Minibinder design against a Desulfovibrio diguanylate cyclase

The target is a diguanylate cyclase from Desulfovibrio.

Target sequence: MHEIPSFEPDLGMIERMLQIERYAWLSLTHDMGAVVSIDGRFEDVNTHWEAVTGHDESVLLGSYLVEYMHFDDRERALAELQSLITADVSTTSVIFRFQCNDGEYKRLSWNLMFSPEHECFFSTVKDVSESLMDKAIRYAYKDVLTGLGNRLFLMDTVPVWLDETQQKGKQLAVCFLDLDGFKQVNDTYGHRVGDLLLKKVAEKLVRYVPEECVVRLGGDEFVVVMRDVCSREDVAEALSRLIANINSPVLIEGQDCAVGVSVGVSIFPQDGGTLEELVQVADEAMYDVKRDGKNGFAFNPQTEDEAACGS

Starting binder sequence: SMTQRERHELLIKQIIAALIRVAQAEDPGLTDDEKHQIVEDHLHLIGDYLIAKGSPEESARRLWAAR

Predicted complex (target, then binder):
């Protein structure tokens, strides 16, 4: 004879239901999840901890959170946890350095709430370290002085833009810029003033095109890319305003500094099909400006105007 | 297939890993902060060394020597 199960749930079933709720919460986060007791021990962790920190679950469970905190972060982090216990706040967010299994630290952002009923903290934890590799990639594409794109950025980005421009049936201008009188600024006022001037020039250039379209190649040389242009006249109008703005003196540490700028322009696709060809044509046009009086712009004299964009 | 940008990003990672290995071999007592500082001191040169022929290890030794 089969007995009908008792109407009352057994303790094992209740415990399984509670575990399901804890795991459901931990399963919903894409980040690390942890339950930490009021006395600071790891009571539970989800499966993301080993991938981020290298610690096995068995090593973390029962260990004290504070033992993983960088010493200099401990007082601040523990004060935040205390504020949750005293109900000064309902939730808090704290970032501290957490020691991984290899002995290295990662900056982990903890979002926590305290449960008085369970005497524990429920938390989600995110690795907010910019990895050394990701930082290295970001800086490899930037000019250290100005924060603009550098030569590598130009080489890896503009060819993609040429393909996109071709597909749209539009044009792209490569403008090669060289500051007139920059050596004299350095000779008269020193390299620190010259470096500050280069930063001011960079700031002026990004007013006229998106920052990603401005590159410093080194020294006093810049490249400006104008995308999706319809005519040489549009480029010429923009360059006239840009040159006038660069010509305006800037005050740098009590010194009025003014420079001219010589600009050579090449137009894709008329002046070449590759970045290298376009830069060479622009550089030659820029040299002609310097020879012919500086502080101006020139296009490739071999190129005829194309019709304006349109039907 | 990988774009040119993706190839350069992979090479940057390999060069930085190699630079850390070179630094560790030259000074085994380096801390995490010191390793990070060594990488940061060389960030402005990495683009120049991507163009150079050679392995990531050869590029890392050039970066180390340039410090």
């Amino acid at each position: 004879m089969h007995e009908i199960p008792s109407f009352e749930p057994d303790l094992g079933m209740i415990e399984r239901m509670l575990q399901i709720e804890r795991y459901a919460w931990l399963s919903l986060t894409h980040d690390m999840g942890a339950v930490v007791s009021i006395d600071g021990r790891f009571e539970d962790v989800n499966t993301h901890w080993e991938a981020v920190t290298g610690h096995d679950e068995s090593v973390l469970l029962g260990s004290y959170l504070v033992e993983y905190m960088h010493f200099d972060d401990r007082e601040r982090a523990l004060a935040e946890l205390q504020s949750l216990i005293t109900a000064d706040v309902s939730t808090t967010s704290v970032i501290f350095r957490f020691q991984c299994n290899d002995g290295e630290y990662k900056r982990l952002s903890w979002n926590l709430m305290f449960s008085p009923e369970h005497e524990c903290f429920f938390s989600t934890v995110k690795d907010v370290s910019e990895s050394l590799m990701d930082k290295a990639i970001r800086y490899a594409y930037k000019d250290v002085l100005t924060g603009l794109g550098n030569r590598l950025f130009l080489m890896d980005t503009v060819p993609v833009w040429l393909d996109e421009t071709q597909q749209k049936g539009k044009q792209l201008a490569v403008c090669f810029l060289d500051l007139d009188g920059f050596k004299q600024v350095n000779d008269t006022y020193g390299h620190r003033v010259g470096d500050l001037l280069l930063k001011k020039v960079a700031e002026k250039l990004v007013r006229y095109v998106p920052e990603e379209c401005v590159v410093r190649l080194g020294g006093d040389e810049f490249v400006v890319v104008m995308r999706d242009v319809c005519s040489r006249e549009d480029v010429a109008e923009a360059l006239s305003r840009l040159i006038a703005n660069i010509n305006s003196p800037v005050l740098i540490e009590g010194q009025d500094c003014a420079v001219g700028v010589s600009v050579g322009v090449s137009i894709f696709p008329q002046d070449g099909g590759t970045l290298e060809e376009l830069v060479q044509v622009a550089d030659e046009a820029m040299y002609d400006v310097k020879r012919d009086g500086k502080n101006g712009f020139a296009f490739n004299p071999q190129t005829e105007d194309e019709a304006a964009c349109g039907s | 297939s990988m774009t040119q940008r993706e190839r350069h990003e992979l090479l940057i990672k390999q060069i930085i890993a190699a630079l850390i290995r070179v630094a560790q071999a030259e000074d085994p007592g380096l801390t995490d902060d010191e390793k990070h500082q060594i990488v940061e001191d060389h960030l402005h040169l990495i683009g120049d060394y991507l163009i150079a022929k050679g392995s990531p290890e050869e590029s890392a030794r050039r970066l180390w020597a340039a410090r």

All structures and binding outcomes here are computed predictions, and none has been measured in an experiment.

Step 1 mutates binder leucine 19 to phenylalanine. Our calculations indicate that this is neutral toward complex formation. Position 19, in helix 1, makes no lasting contact with the target as either residue, so the larger ring adds nothing directly to the interface. Elsewhere, binder Arg5 loses its packing against target Asp156, at no apparent cost. The parent sequence, meaning the best design so far, remains the starting binder.

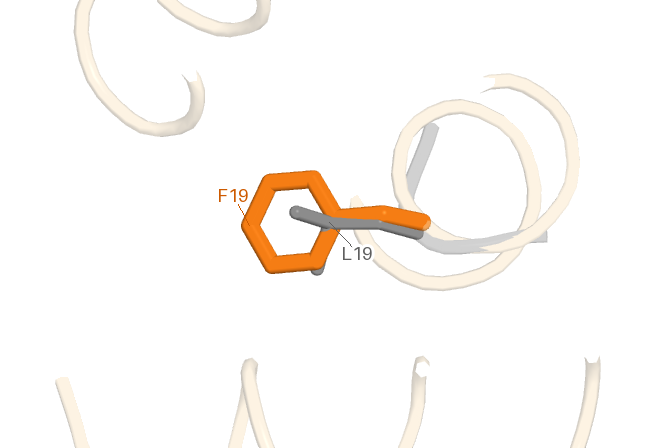
Leucine 19 to phenylalanine, with the old binder laid onto the new pose and no target residue near enough to draw; close-ups show old side chains in gray, new ones in orange and target residues in blue. Throughout, dashed lines are the polar contacts of just the one model drawn; the text counts only contacts that most of the models share.

Step 2 mutates histidine 8 to alanine and lysine 35 to tyrosine. Predicted binding deteriorates sharply, and the model cannot place the binder with confidence. In the parent sequence, His8 in helix 1 rests against target Leu152 and Asp156 and hydrogen bonds to the aspartate, while Lys35 in helix 2 has no stable contact. Alanine can neither fill the histidine's space nor make its side-chain bond. That loss is the likelier cause, although the mutations are not tested separately. Both are dropped.

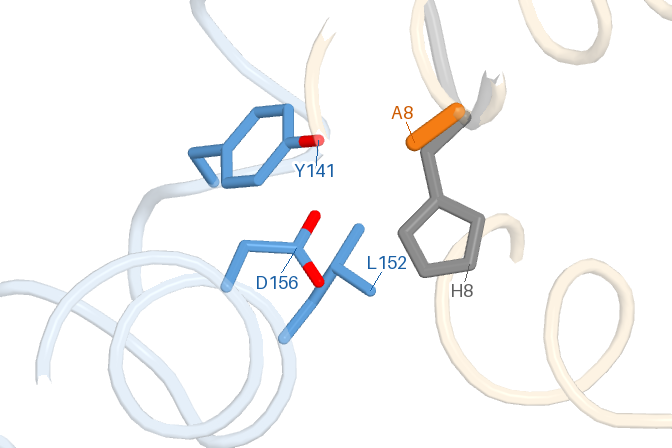
Histidine 8 to alanine, laid onto the parent's pose, with target Tyr141, Leu152 and Asp156.

Step 3 mutates alanine 60 to glycine. When this is modeled, the complex is strongly destabilized and has no reliable pose. Ala60 lies in helix 3 and does not engage the target, so contacts do not explain the result. Glycine favors helices much less than alanine does, and it may weaken the fold that supports the binding helices. Ala60 stays.

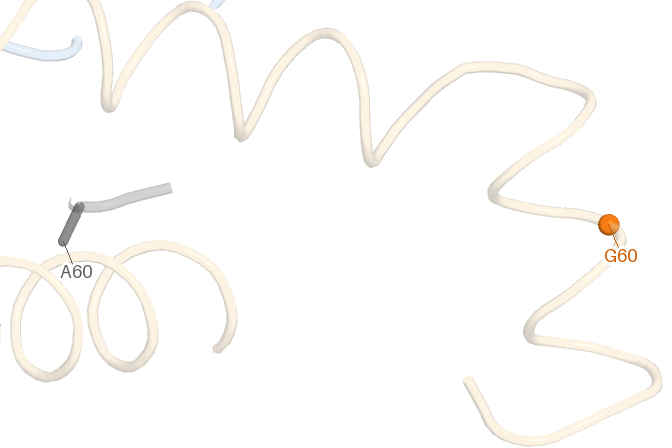
Alanine 60 to glycine, laid onto the parent's pose, with no target residue near enough to draw.

Step 4 combines leucine 19 to phenylalanine with glycine 47 to alanine. Compared with the parent sequence, the pair is predicted to enhance affinity. Gly47 in helix 2 only grazes target Ala140 and Leu152, whereas the methyl group of Ala47 packs against Leu152. Binder Leu50 gives up its own contact with that leucine, and binder Glu40 gains one with target Leu132. Phe19 still has no target partner and was neutral alone, so the gain probably comes from Ala47, which adds a small nonpolar contact and may also steady the helix. Both mutations enter the parent sequence.

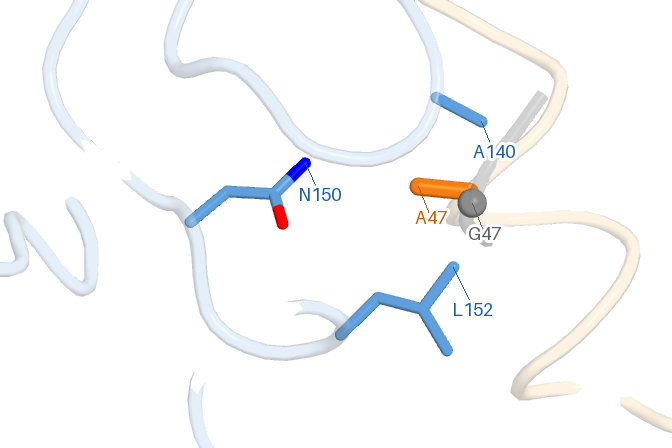
Glycine 47 to alanine, with target Ala140, Asn150 and Leu152.

Step 5 mutates glutamate 9 to glycine and leucine 43 to glutamine. Our calculations indicate that this strongly disfavors complex formation, leaving the binding mode uncertain. In the parent sequence, Glu9 lies against target Ile137, and Leu43 against target Lys135, Ala136 and Tyr139. Glycine removes the first side chain and may loosen helix 1, while glutamine puts a polar amide where there was nonpolar packing. Either could be responsible, and neither is kept.

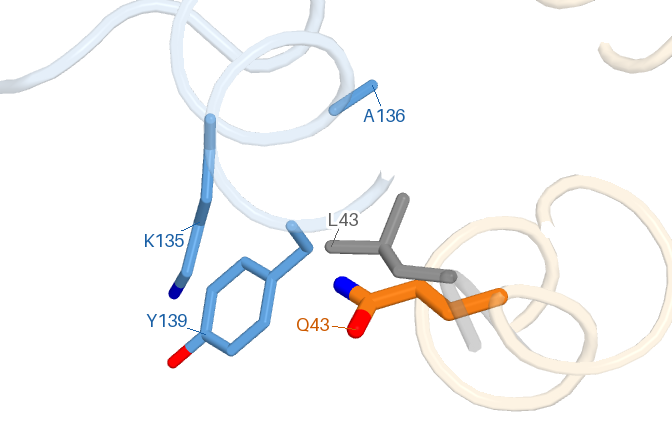
Leucine 43 to glutamine, laid onto the parent's pose, with target Lys135, Ala136 and Tyr139.

Step 6 mutates leucine 30 to isoleucine and lysine 35 to leucine. Binding is predicted to improve. Position 30, in a loop, stays clear of the target before and after. Leu35 brushes target Leu132, which Lys35 did not steadily reach. Meanwhile, binder Glu40 stops packing on Leu132 and binder Leu43 stops packing on target Lys135. A nonpolar neighbor should suit Leu132, but such a light touch explains little, and neither mutation can be given the credit. Both are carried forward.

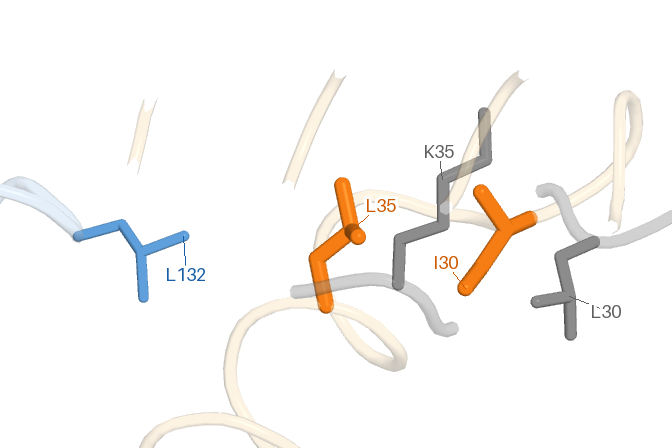
Lysine 35 to leucine and leucine 30 to isoleucine, with target Leu132.

Step 7 mutates arginine 5 to phenylalanine and lysine 13 to threonine. In the model, the complex is greatly destabilized and no dependable placement emerges. Both positions are on the binding face of helix 1, where Arg5 packs against target Tyr141 and Asp156, and Lys13 against target Met133 and Ile137. Phenylalanine offers the aspartate no countercharge, and threonine is short, beta-branched and a poor helix former. These sites may need long, flexible side chains, though the step cannot say which matters more. The parent sequence is unchanged.

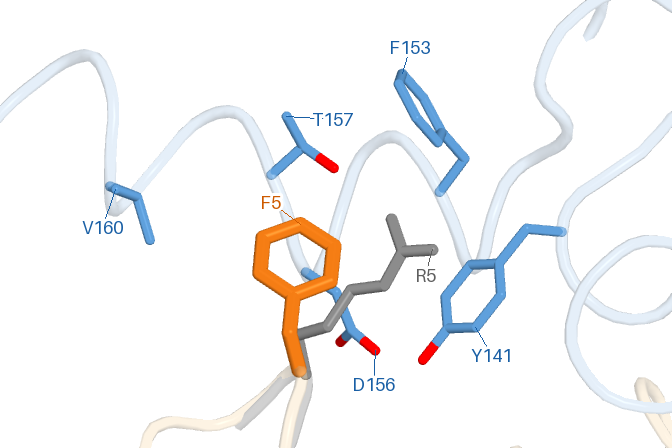
Arginine 5 to phenylalanine, laid onto the parent's pose, with target Tyr141, Phe153, Asp156, Thr157 and Val160.

Step 8 mutates leucine 35 to glutamine and alanine 47 to serine. The pair is predicted to roughly preserve the affinity of the parent sequence. Gln35 loses the faint contact with target Leu132, and Ser47 packs against target Leu152 as alanine does. This suggests that the Leu35 contact is dispensable and that position 47 accepts a small side chain even when it carries a hydroxyl. With no clear gain, Leu35 and Ala47 remain.

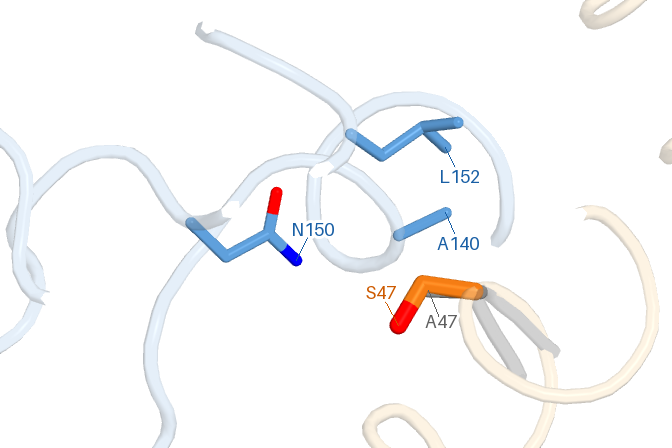
Alanine 47 to serine, with target Ala140, Asn150 and Leu152.

Step 9 mutates leucine 43 to glycine. Our calculations indicate that this strongly favors complex formation. Leu43 packs against target Tyr139, while Gly43 only skims Tyr139 and Ala140. The gains appear earlier in helix 2, where binder His36 now hydrogen bonds to target Lys135 and binder Val39 packs against Lys135 and Ala136. The leucine seems to have acted as a spacer, and removing it may let helix 2 settle closer to the target helix. A residue that makes contacts can thus still obstruct better ones, and here the improved fit appears to outweigh glycine's usual cost in a helix. Gly43 joins the parent sequence.

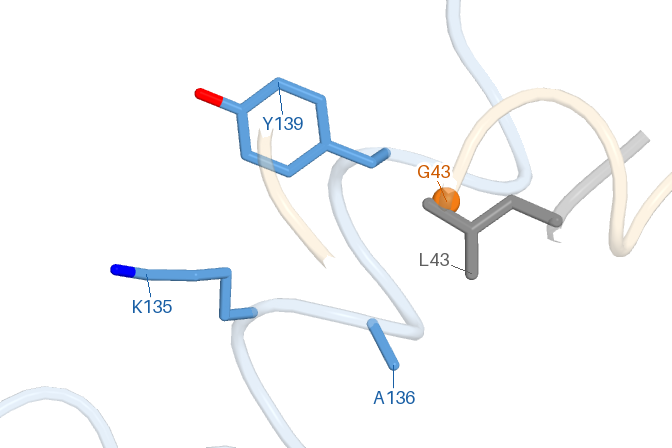
Leucine 43 to glycine, with target Lys135, Ala136 and Tyr139.

Step 10 mutates aspartate 33 to isoleucine and histidine 44 to tyrosine, both in helix 2. Predicted binding remains comparable. Asp33 makes glancing contact with Ile95 and Arg107 on the target's strands, and Ile33 packs against Ile95 alone. Tyr44 lies against target Val144, in a loop, just as His44 does. The extra nonpolar packing may be offset by the loss of a negative charge near Arg107, or these positions may simply matter little. Neither mutation is adopted.

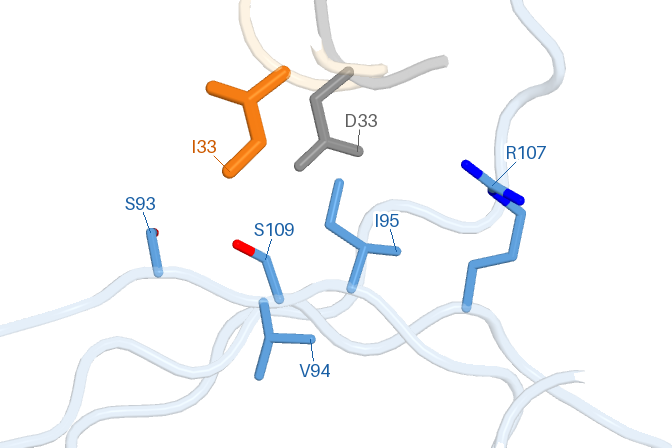
Aspartate 33 to isoleucine, with target Ser93, Val94, Ile95, Arg107 and Ser109.

Step 11 mutates arginine 5 to lysine and isoleucine 16 to leucine. When these are modeled, the complex is destabilized. Lys5 keeps the contact with target Asp156 but loses the one with Tyr141. Leu16 meets the same target residues as Ile16, namely Leu132, Met133 and Ala136. Binder Gln4 gains a hydrogen bond to the backbone of target Met155, and binder Ile12 gains packing on target Ala140 and Tyr141, but these do not compensate. Lysine has arginine's charge without its flat guanidinium group, which may be what suits the tyrosine, although a poorer fit of Leu16 is also possible. Both mutations are discarded.

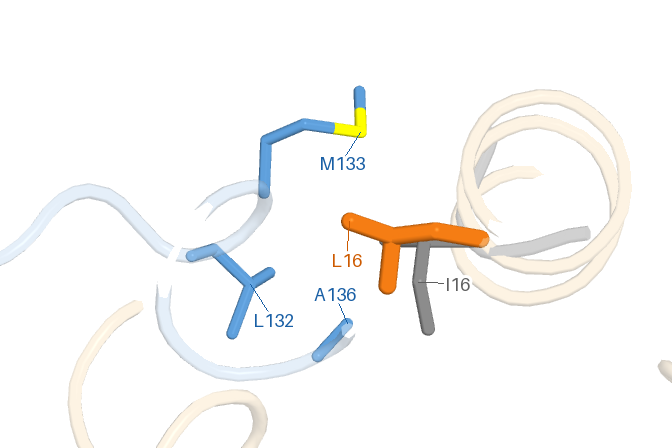
Isoleucine 16 to leucine, with target Leu132, Met133 and Ala136.

Step 12 mutates arginine 5 to glutamate. Relative to the parent sequence, this is predicted to reduce affinity. Like lysine, glutamate still touches target Asp156 but not Tyr141, and it also sets a negative charge beside the aspartate. This single mutation shows that position 5 matters in the model. Since variants of either charge lose the tyrosine contact, arginine's length and shape probably count along with its charge. Arg5 is retained.

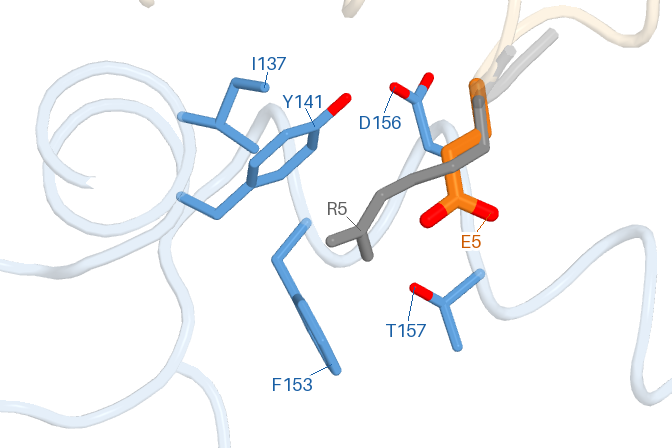
Arginine 5 to glutamate, with target Ile137, Tyr141, Phe153, Asp156 and Thr157.

Step 13 mutates lysine 13 to tyrosine and alanine 47 to arginine. Our calculations indicate that this heavily disfavors complex formation, and no trustworthy pose is found. A rigid ring may not lie across target Met133 and Ile137 as the flexible stem of Lys13 does. Arginine is also far larger than the alanine and serine that fit against target Leu152, so it may crowd the interface. The two effects cannot be separated, and the parent sequence stands.

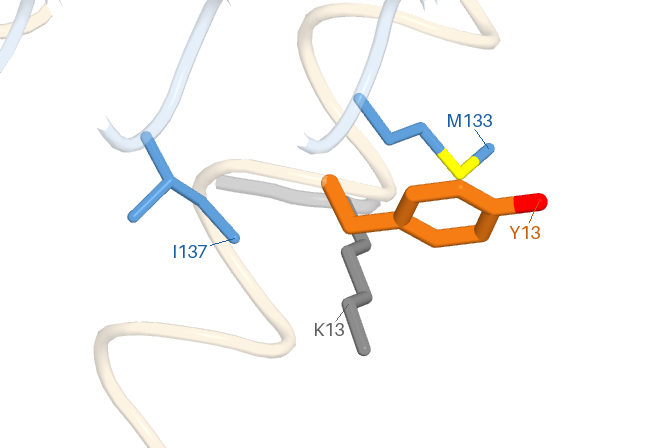
Lysine 13 to tyrosine, laid onto the parent's pose, with target Met133 and Ile137.

Step 14 mutates histidine 8 to phenylalanine and alanine 47 to asparagine. Predicted binding deteriorates greatly. Phe8 still packs against target Leu152 and Asp156 but cannot make histidine's hydrogen bond to the aspartate. Asn47 trades its packing on Leu152 for contact with target Asn150 and a hydrogen bond to the Leu152 backbone. Polarity now looks mismatched at both sites, with a nonpolar ring against a carboxylate and an amide where a methyl met a leucine. Either or both may account for the loss, and neither is kept.

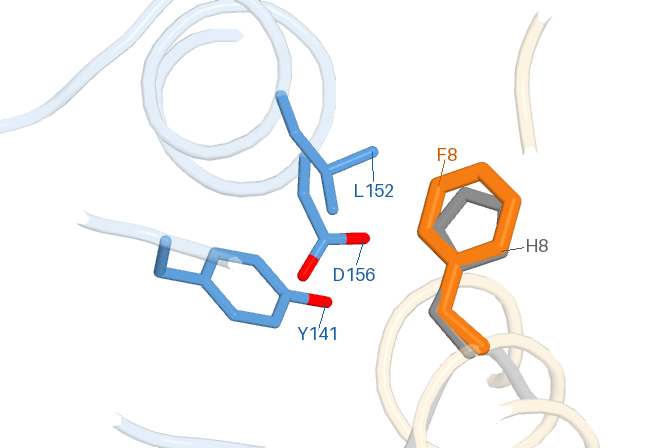
Histidine 8 to phenylalanine, with target Tyr141, Leu152 and Asp156.

The best design is the one from step 9, which differs from the start by Phe19, Ile30, Leu35, Gly43 and Ala47. It is predicted to bind far better than the starting binder, and its interface is modeled with confidence.

Final binder sequence: SMTQRERHELLIKQIIAAFIRVAQAEDPGITDDELHQIVEDHGHLIADYLIAKGSPEESARRLWAAR

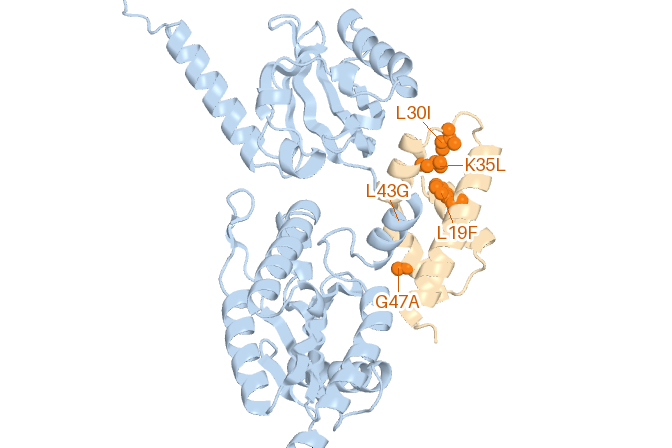
The whole final complex, with the target in pale blue, the binder in pale orange and the side chains that differ from the start as orange spheres.

The predictions favor a binder that lays two helices against the target's helical surface from Leu132 to Tyr141 and around Leu152 and Asp156. On binder helix 1, they favor arginine at position 5, reaching target Tyr141 and Asp156, and histidine at position 8, packing on Leu152 while hydrogen bonding to Asp156. The stems of binder Glu9 and Lys13, together with the nonpolar Ile12, Ile16 and Ile20, cover the patch formed by target Leu132, Met133, Ala136 and Ile137. Of these helix 1 positions, only 5 is tested alone.

On binder helix 2, the predictions favor small residues where the approach is close: glycine at 43, and alanine or serine at 47 against target Leu152. Binder Val39 packs on target Leu132, Lys135 and Ala136, and binder Ile46 on target Ala140. Polar pairs complete the modeled interface, with binder His36 hydrogen bonding to target Lys135, and salt bridges joining binder Glu40 to Lys135 and binder Asp32 to target Arg107. Binder positions 19, 33 and 44 appear tolerant of the changes tried.

The predictions argue against bulk at binder positions 43 and 47, a negative charge facing target Asp156, and the loss of the His8 hydrogen bond. They also argue against shortening or stiffening the side chains at 9 and 13, though that evidence comes only from paired mutations. Glycine needs care, as it is favored at 43, where it appears to make room, but strongly disfavored at 60, away from the target.